Scientist: The binder covers a patch of strands and proline-rich loops on a bacterial cupin.

The target sequence is: MRAEDLIERLGLQPHPEGGWYRETWRAPSADGGRGAGTAIYYLLARGQRSHWHRVDASEIWLHHAGAALRLLTARDGVMRTRRLGTDWAAGELPQAVVAPGEWQAAEVDGDWVLVSCVVAPAFSFDGFEMAPPGWTPDGV

The starting 90-residue minibinder is: SQEEKELKEDEVEYADNFYAAIIDQVEEKVSDPKIQERLKKKAEKLYDEFLEILSNVENILEPEVKEEMNKKLKEYFNEMLKIAKEAEAQ

Predicted starting complex, target first:
């Protein structure tokens, strides 16, 4: 299975942060505000990354297939790296949560990785912020 | 320089990703063809204006110039996000 095949099969499109995504679920909102959550498929291919960004909500990354994903997060000048995948013996875990306002970025250790990202409350571009090119978290 | 070329290419990539995503959002959320065309034209204008600024910038590796370009990129992001917000309200 090649990344192009998944992009076509899942109907993925470019994401502002980099990589490819498609929103698969958005909780309804009765008052036009934010619903309880959103879910997307998200794919990174070799040489692509999720560039440093943050959202105003909790975000759950769930590994599905492909290579391991390296999830980088930063808060208060402290950076953490987590490997998302299913190789338990290698220290991979299939799930990670990023707190509201925490900077995040991601890389793939291979040809591609497919995850879901769930954002709660529902993702809004109003709450989405990209860091500029070349930016790194303070202290790192 | 090669480093300057690479930094400008990074700026273009960030701008392209946002532009593509905003166009897709407008096409997905807005069914009225007149409103859809208006919002896509606004996004295209913002994108073209940013690329023109970037193409004319000199000494982009200088810290003050780099900071100013990052400010302009952030302004571009914010204006694009206003378009997405308007599209969601449709």
């Amino acid at each position: 299975m090649r990344a192009e095949d998944l992009i076509e099969r899942l109907g993925l499109q470019p994401h502002p942060e980099g990589g490819w995504y498609r929103e698969t679920w958005r909780a309804p909102s009765a008052d036009g505000g934010r619903g309880a959550g959103t879910a997307i498929y998200y794919l990174l291919a070799r040489g692509q990354r999720s560039h440093w960004h943050r959202v105003d909500a909790s975000e759950i990354w769930l590994h599905h297939a492909g290579a391991a994903l390296r999830l980088l997060t930063a808060r208060d000048g402290v950076m953490r790296t987590r490997r998302l995948g299913t190789d338990w013996a290698a220290g991979e875990l299939p799930q990670a949560v990023v707190a509201p306002g925490e900077w995040q970025a991601a890389e793939v250790d291979g040809d591609w990785v497919l995850v879901s990202c769930v954002v709660a409350p529902a993702f809004s571009f109003d709450g989405f912020e990209m860091a500029p090119p070349g930016w790194t978290p303070d202290g790192v | 320089s090669q480093e300057e070329k690479e930094l400008k290419e990074d700026e273009v990539e960030y701008a392209d990703n946002f532009y593509a995503a905003i166009i897709d959002q407008v096409e997905e959320k807005v069914s009225d063809p007149k409103i859809q065309e208006r919002l896509k034209k606004k996004a295209e204008k913002l994108y073209d204006e940013f690329l023109e600024i970037l193409s004319n910038v000199e000494n982009i590796l200088e810290p003050e110039v780099k900071e100013e370009m990052n400010k302009k990129l952030k302004e571009y992001f914010n204006e694009m996000l206003k378009i997405a917000k308007e599209a969601e309200a449709q």

How do they meet?

Colleague: Binder helix 1 lies across target P14, P16, H51 and P133, while helix 3 covers target F125 and D126. Both reach target M130. These structures and all the binding effects, however plausible, are computed rather than measured.

Scientist: With that binder as the baseline, does D10F reduce its hold?

Colleague: Yes, the predicted hold is reduced. Binder D10, in helix 1, only grazes target P133. Phenylalanine can stack on proline, but this variant has no reliable placement, so the contacts leave the loss unexplained.

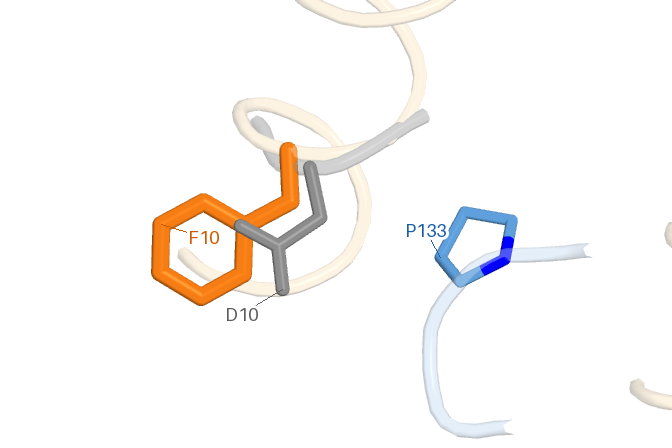
D10F overlaid on the baseline pose near target P133, with the old side chain gray, the new one orange and target residues blue. Here and below, any dashes link polar atoms that lie close in one sampled model; the text counts only contacts that most of the models share.

Scientist: Give me a call on N17V: keep, cut, or indifferent?

Colleague: Cut; predicted binding worsens sharply. Binder N17, in helix 1, rests against target P16, and the valine variant cannot be placed with confidence. Valine branches close to the backbone, which may suit this helical position poorly.

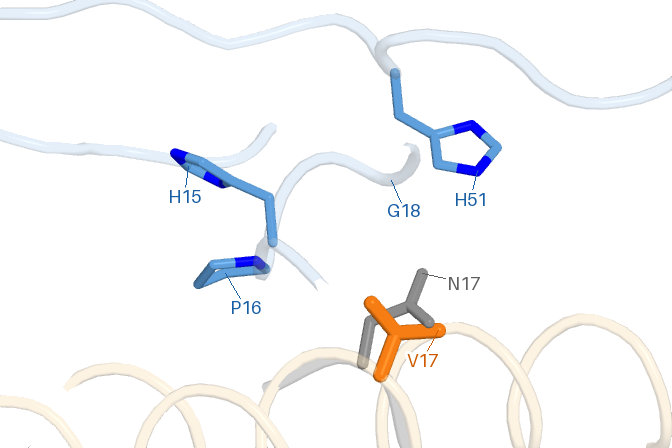
N17V overlaid on the baseline pose near target H15, P16, G18 and H51.

Scientist: Is Y14Q with F18M an improvement over the baseline?

Colleague: No, it's a large predicted step backward. Binder Y14 hydrogen-bonds to target H51 and lies against H51, M130, P132 and P133, while binder F18 touches target P16, F128 and M130. Helix 1 loses both rings and the docking becomes uncertain, but this variant cannot separate the two mutations.

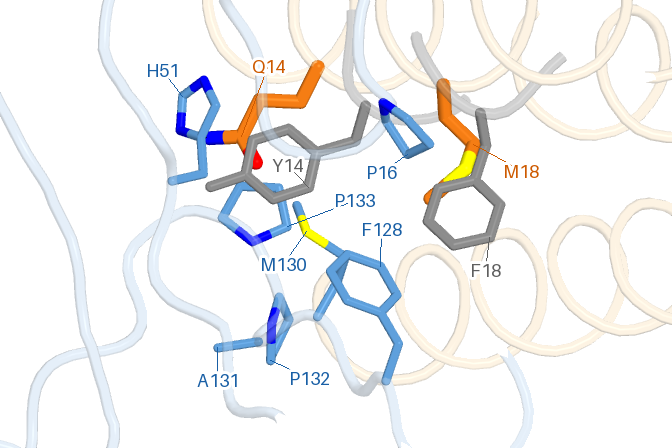
Y14Q and F18M with target P16, H51, F128, M130 and P133.

Scientist: Does N17A with K85Y weaken the hold?

Colleague: Yes, the modelled hold is weaker, with no dependable pose. Alanine has less reach toward target P16, and tyrosine cannot make the salt bridge that binder K85, in helix 3, forms with target D126. Either could matter.

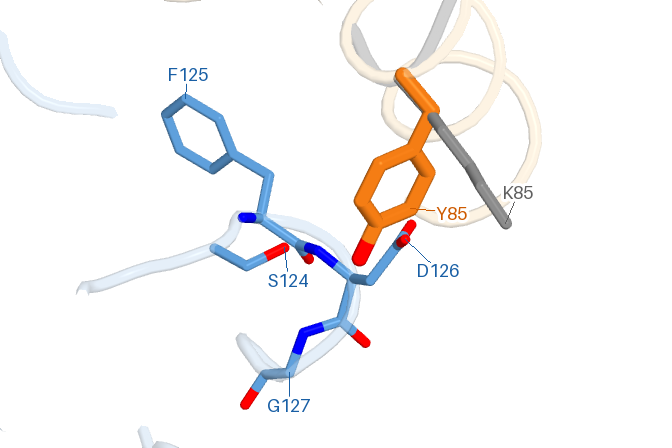
K85Y overlaid on the baseline pose near target F125 and D126.

Scientist: Keep or cut L81D with E88K?

Colleague: Cut; computed binding is far worse, and the placement is unclear. In helix 3, binder L81 sits against target F125, which binder E88 only brushes. Putting a charge in leucine's place beside that ring is a plausible cost, though neither mutation is isolated.

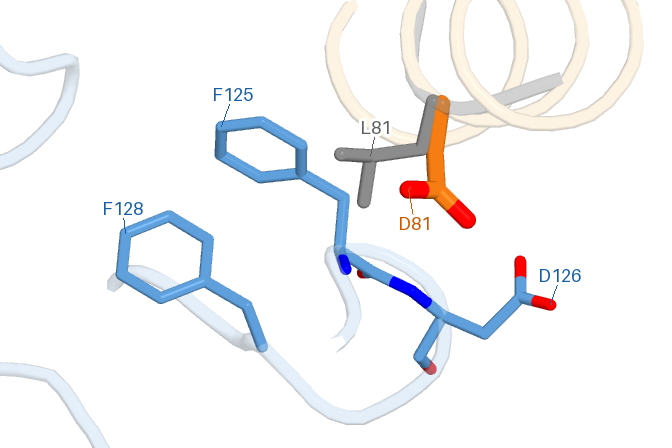
L81D overlaid on the baseline pose near target F125, D126 and F128.

Scientist: Is the N17L variant an improvement?

Colleague: Yes, a predicted improvement, and it becomes the baseline. The contact moves from target P16 to G18. Leucine favors helices and reaches farther than valine or alanine, which may let it cover the backbone that glycine leaves exposed.

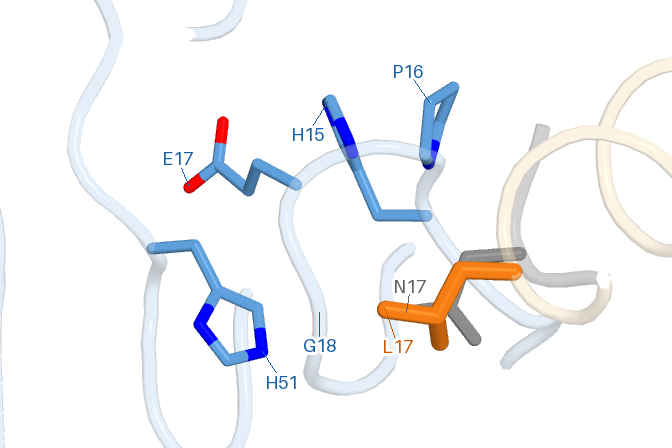
N17L with target P16, E17, G18 and H51.

Scientist: Does E13L with A84T loosen the hold?

Colleague: Yes, the predicted hold is much looser, and no clear pose emerges. Binder E13, in helix 1, skims target H51, and binder A84, in helix 3, has no consistent contact in this baseline. Such sparse contacts don't explain so large a loss.

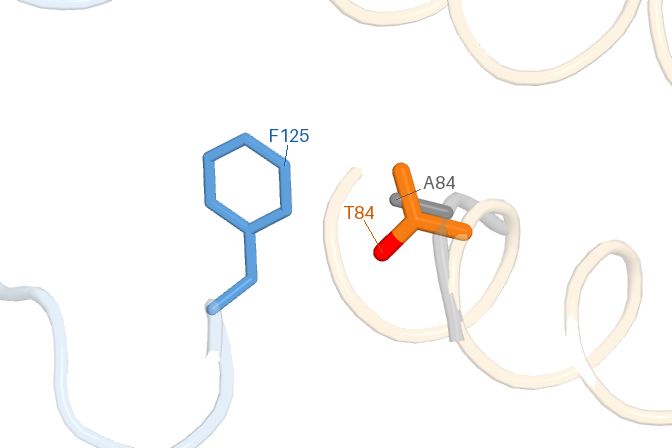
A84T overlaid on the baseline pose near target F125.

Scientist: What's your call on Y14Q with F18M, now that the binder carries L17?

Colleague: Cut; predicted binding again falls steeply, without a trustworthy pose. Binder L17 apparently cannot make up for replacing both Y14, against target H51, and F18, against target P16 and M130.

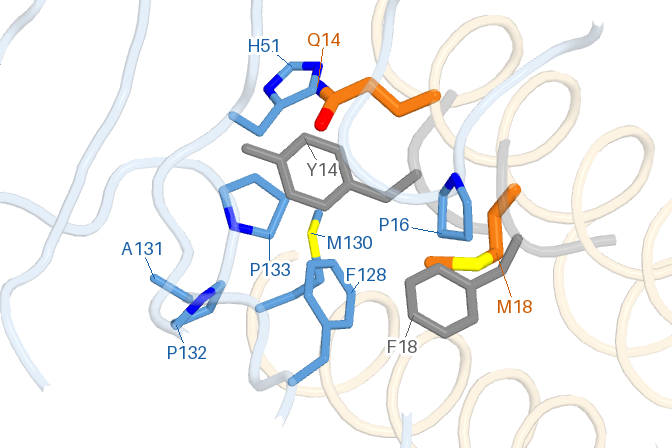
Y14Q and F18M with target P16, H51, M130, P132 and P133.

Scientist: Does Y14N alone improve on the baseline?

Colleague: No, it's a large step backward in the predictions, and the docking is unresolved. Asparagine can form hydrogen bonds, but is probably too small to span target H51, M130, P132 and P133 as tyrosine does.

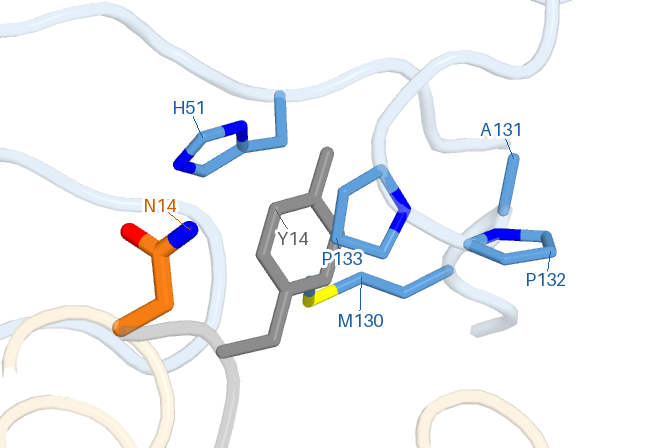
Y14N with target H51, M130, P132 and P133.

Scientist: Does F18M alone reduce the hold?

Colleague: No, the predicted hold becomes firmer, so M18 joins the baseline. Methionine keeps the contact with target P16 but loses M130, and binder D10 eases off target P133. Lost contacts don't explain a gain, though a flexible chain may fit better than a rigid ring. This also points to Y14Q as the harmful half of the earlier pair.

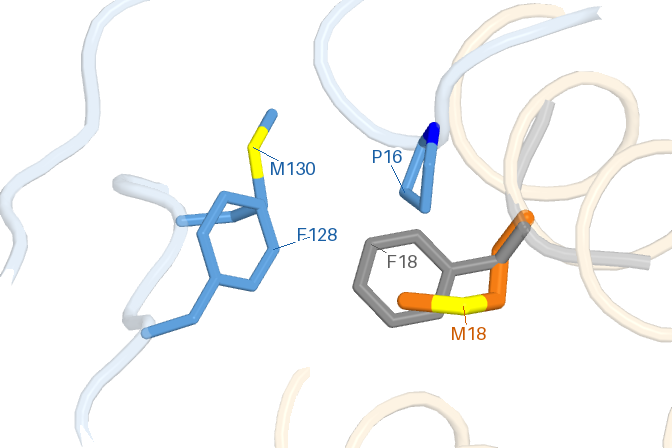
F18M with target P16, F128 and M130.

Scientist: F77V: keep, cut, or indifferent?

Colleague: Cut; modelled binding worsens greatly. Binder F77, in helix 3, presses against target M130, a favorable pairing of aromatic ring and methionine. The variant has no reliable placement, but valine is likely too short to fill that space.

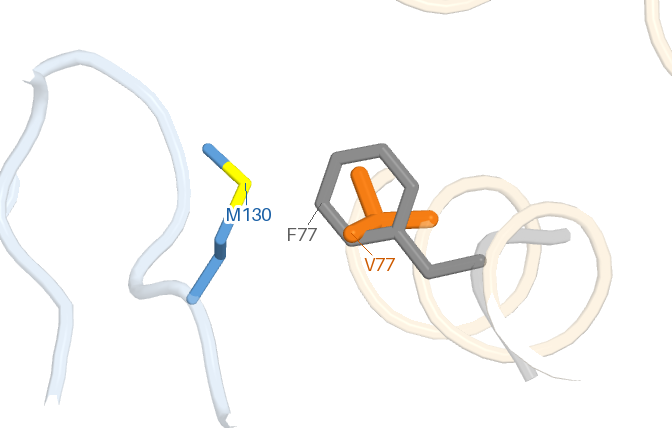
F77V with target M130.

Scientist: Is A21V an improvement over the baseline?

Colleague: No, it's a large predicted setback. Binder A21, in helix 1, touches target P16, whereas valine touches P14, H15 and P16. More contact need not mean a better fit: the added bulk may crowd a spot where the helix lies close to the target.

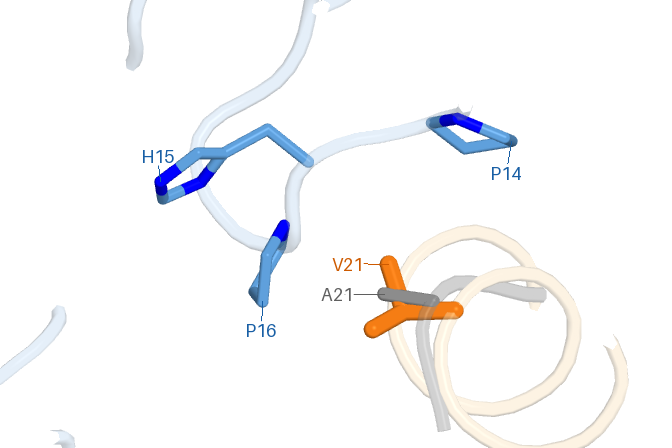
A21V with target P14, H15 and P16.

Scientist: Does Q25A weaken the hold?

Colleague: No, the computed hold is about the same, and the baseline keeps Q25. This helix 1 glutamine hydrogen-bonds to target Y21, while alanine makes no lasting contact. Perhaps the bond is worth little because water can satisfy both partners.

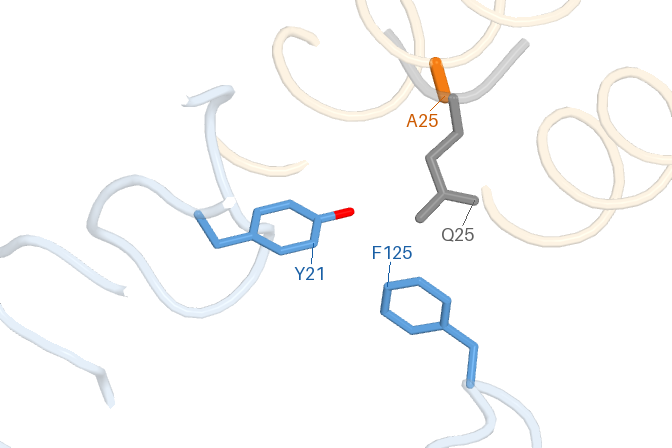
Q25A with target Y21 and F125.

Scientist: Give me a call on D10E.

Colleague: Keep; predicted binding improves, and E10 enters the baseline. Where aspartate hardly reaches target P133, glutamate lies against it and hydrogen-bonds to the backbone of target G134. The charge is unchanged, so the extra reach probably helps, with a polar tip that phenylalanine lacks.

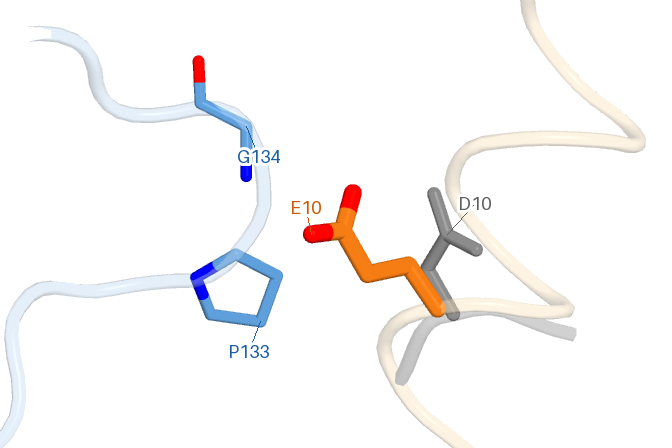
D10E with target P133 and G134.

Scientist: Is Y14K with F77Y an improvement?

Colleague: No, it's predicted to be far worse. Lysine still touches target H51 and bonds to the backbone of A131, but loses the H51 hydrogen bond and the packing against M130 and P133. Binder Y77 still meets target M130. Binder L7 and E10 leave target P133, and E10 loses target G134, while binder N70 and L73 gain target P133 and P132, respectively. Losing the ring at position 14 seems the likelier cause, but F77Y may contribute.

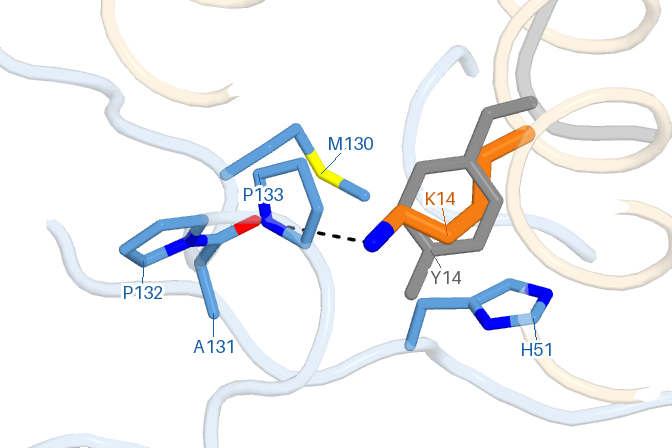
Y14K with target H51, M130, A131 and P133.

Scientist: Does Y14V reduce the hold?

Colleague: Yes, the expected hold is greatly reduced, with no convincing pose. Valine has neither tyrosine's hydroxyl for target H51 nor its broad face for target M130 and P133, so hydrophobicity alone seems insufficient.

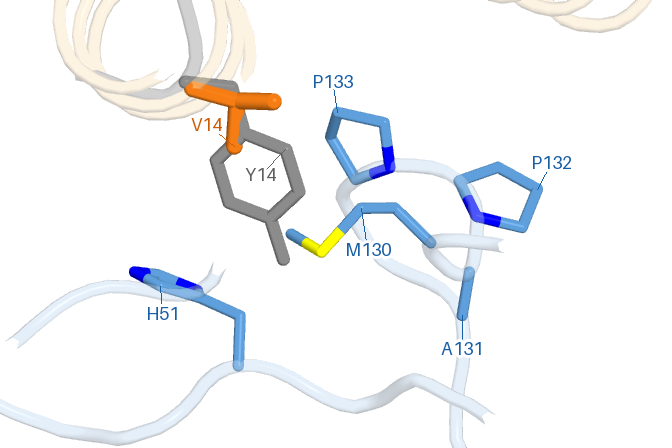
Y14V with target H51, M130 and P133.

Scientist: E11Y with D24S: keep, cut, or indifferent?

Colleague: Keep both; predicted binding improves. In helix 1, binder Y11 meets target P133 as glutamate does, perhaps more snugly with its flat ring. Binder S24 trades aspartate's contact with target P14 for a hydrogen bond to target Q13, and binder E10 slips off target P133. Neither mutation can take the credit alone.

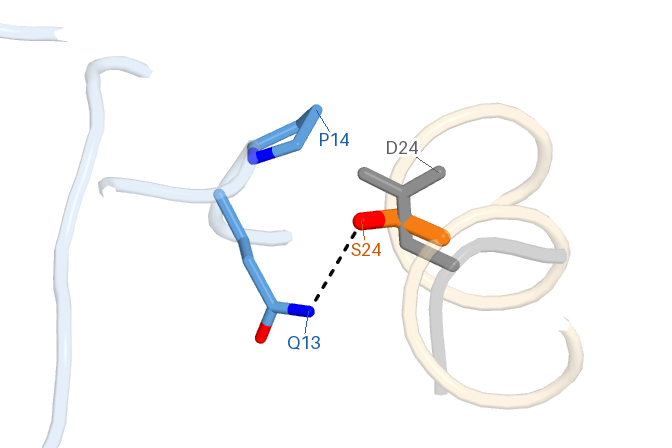
D24S with target Q13 and P14.

Scientist: Which variant is best overall?

Colleague: The one carrying D10E, E11Y, N17L, F18M and D24S. It is predicted to bind far better than the start, with a confidently modelled interface.

Its sequence is: SQEEKELKEEYVEYADLMYAAIISQVEEKVSDPKIQERLKKKAEKLYDEFLEILSNVENILEPEVKEEMNKKLKEYFNEMLKIAKEAEAQ

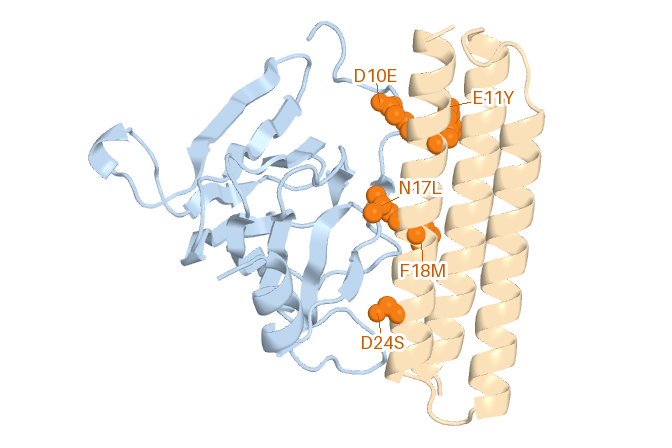
The final complex, with the target pale blue, the binder pale orange and side chains that differ from the start as orange spheres.

Scientist: What does this target want from a binder?

Colleague: The predictions favor two aromatic anchors: binder Y14, bonding to target H51 while covering M130 and P133, and binder F77 against target M130. Along helix 1, they favor leucine at 17 over target G18, with methionine at 18 and a small alanine at 21 against target P16. Glutamate at 10 reaches the target's G134 backbone.

With support only from paired mutations, they also favor binder Y11 on target P133, binder S24 bonding to target Q13, binder L81 on target F125 and binder K85 paired with target D126. Binder Q25 appears dispensable. They argue against replacing the binder's Y14, shrinking F77, placing valine at 17 or 21 or phenylalanine at 10, and, less certainly, putting a negative charge at 81.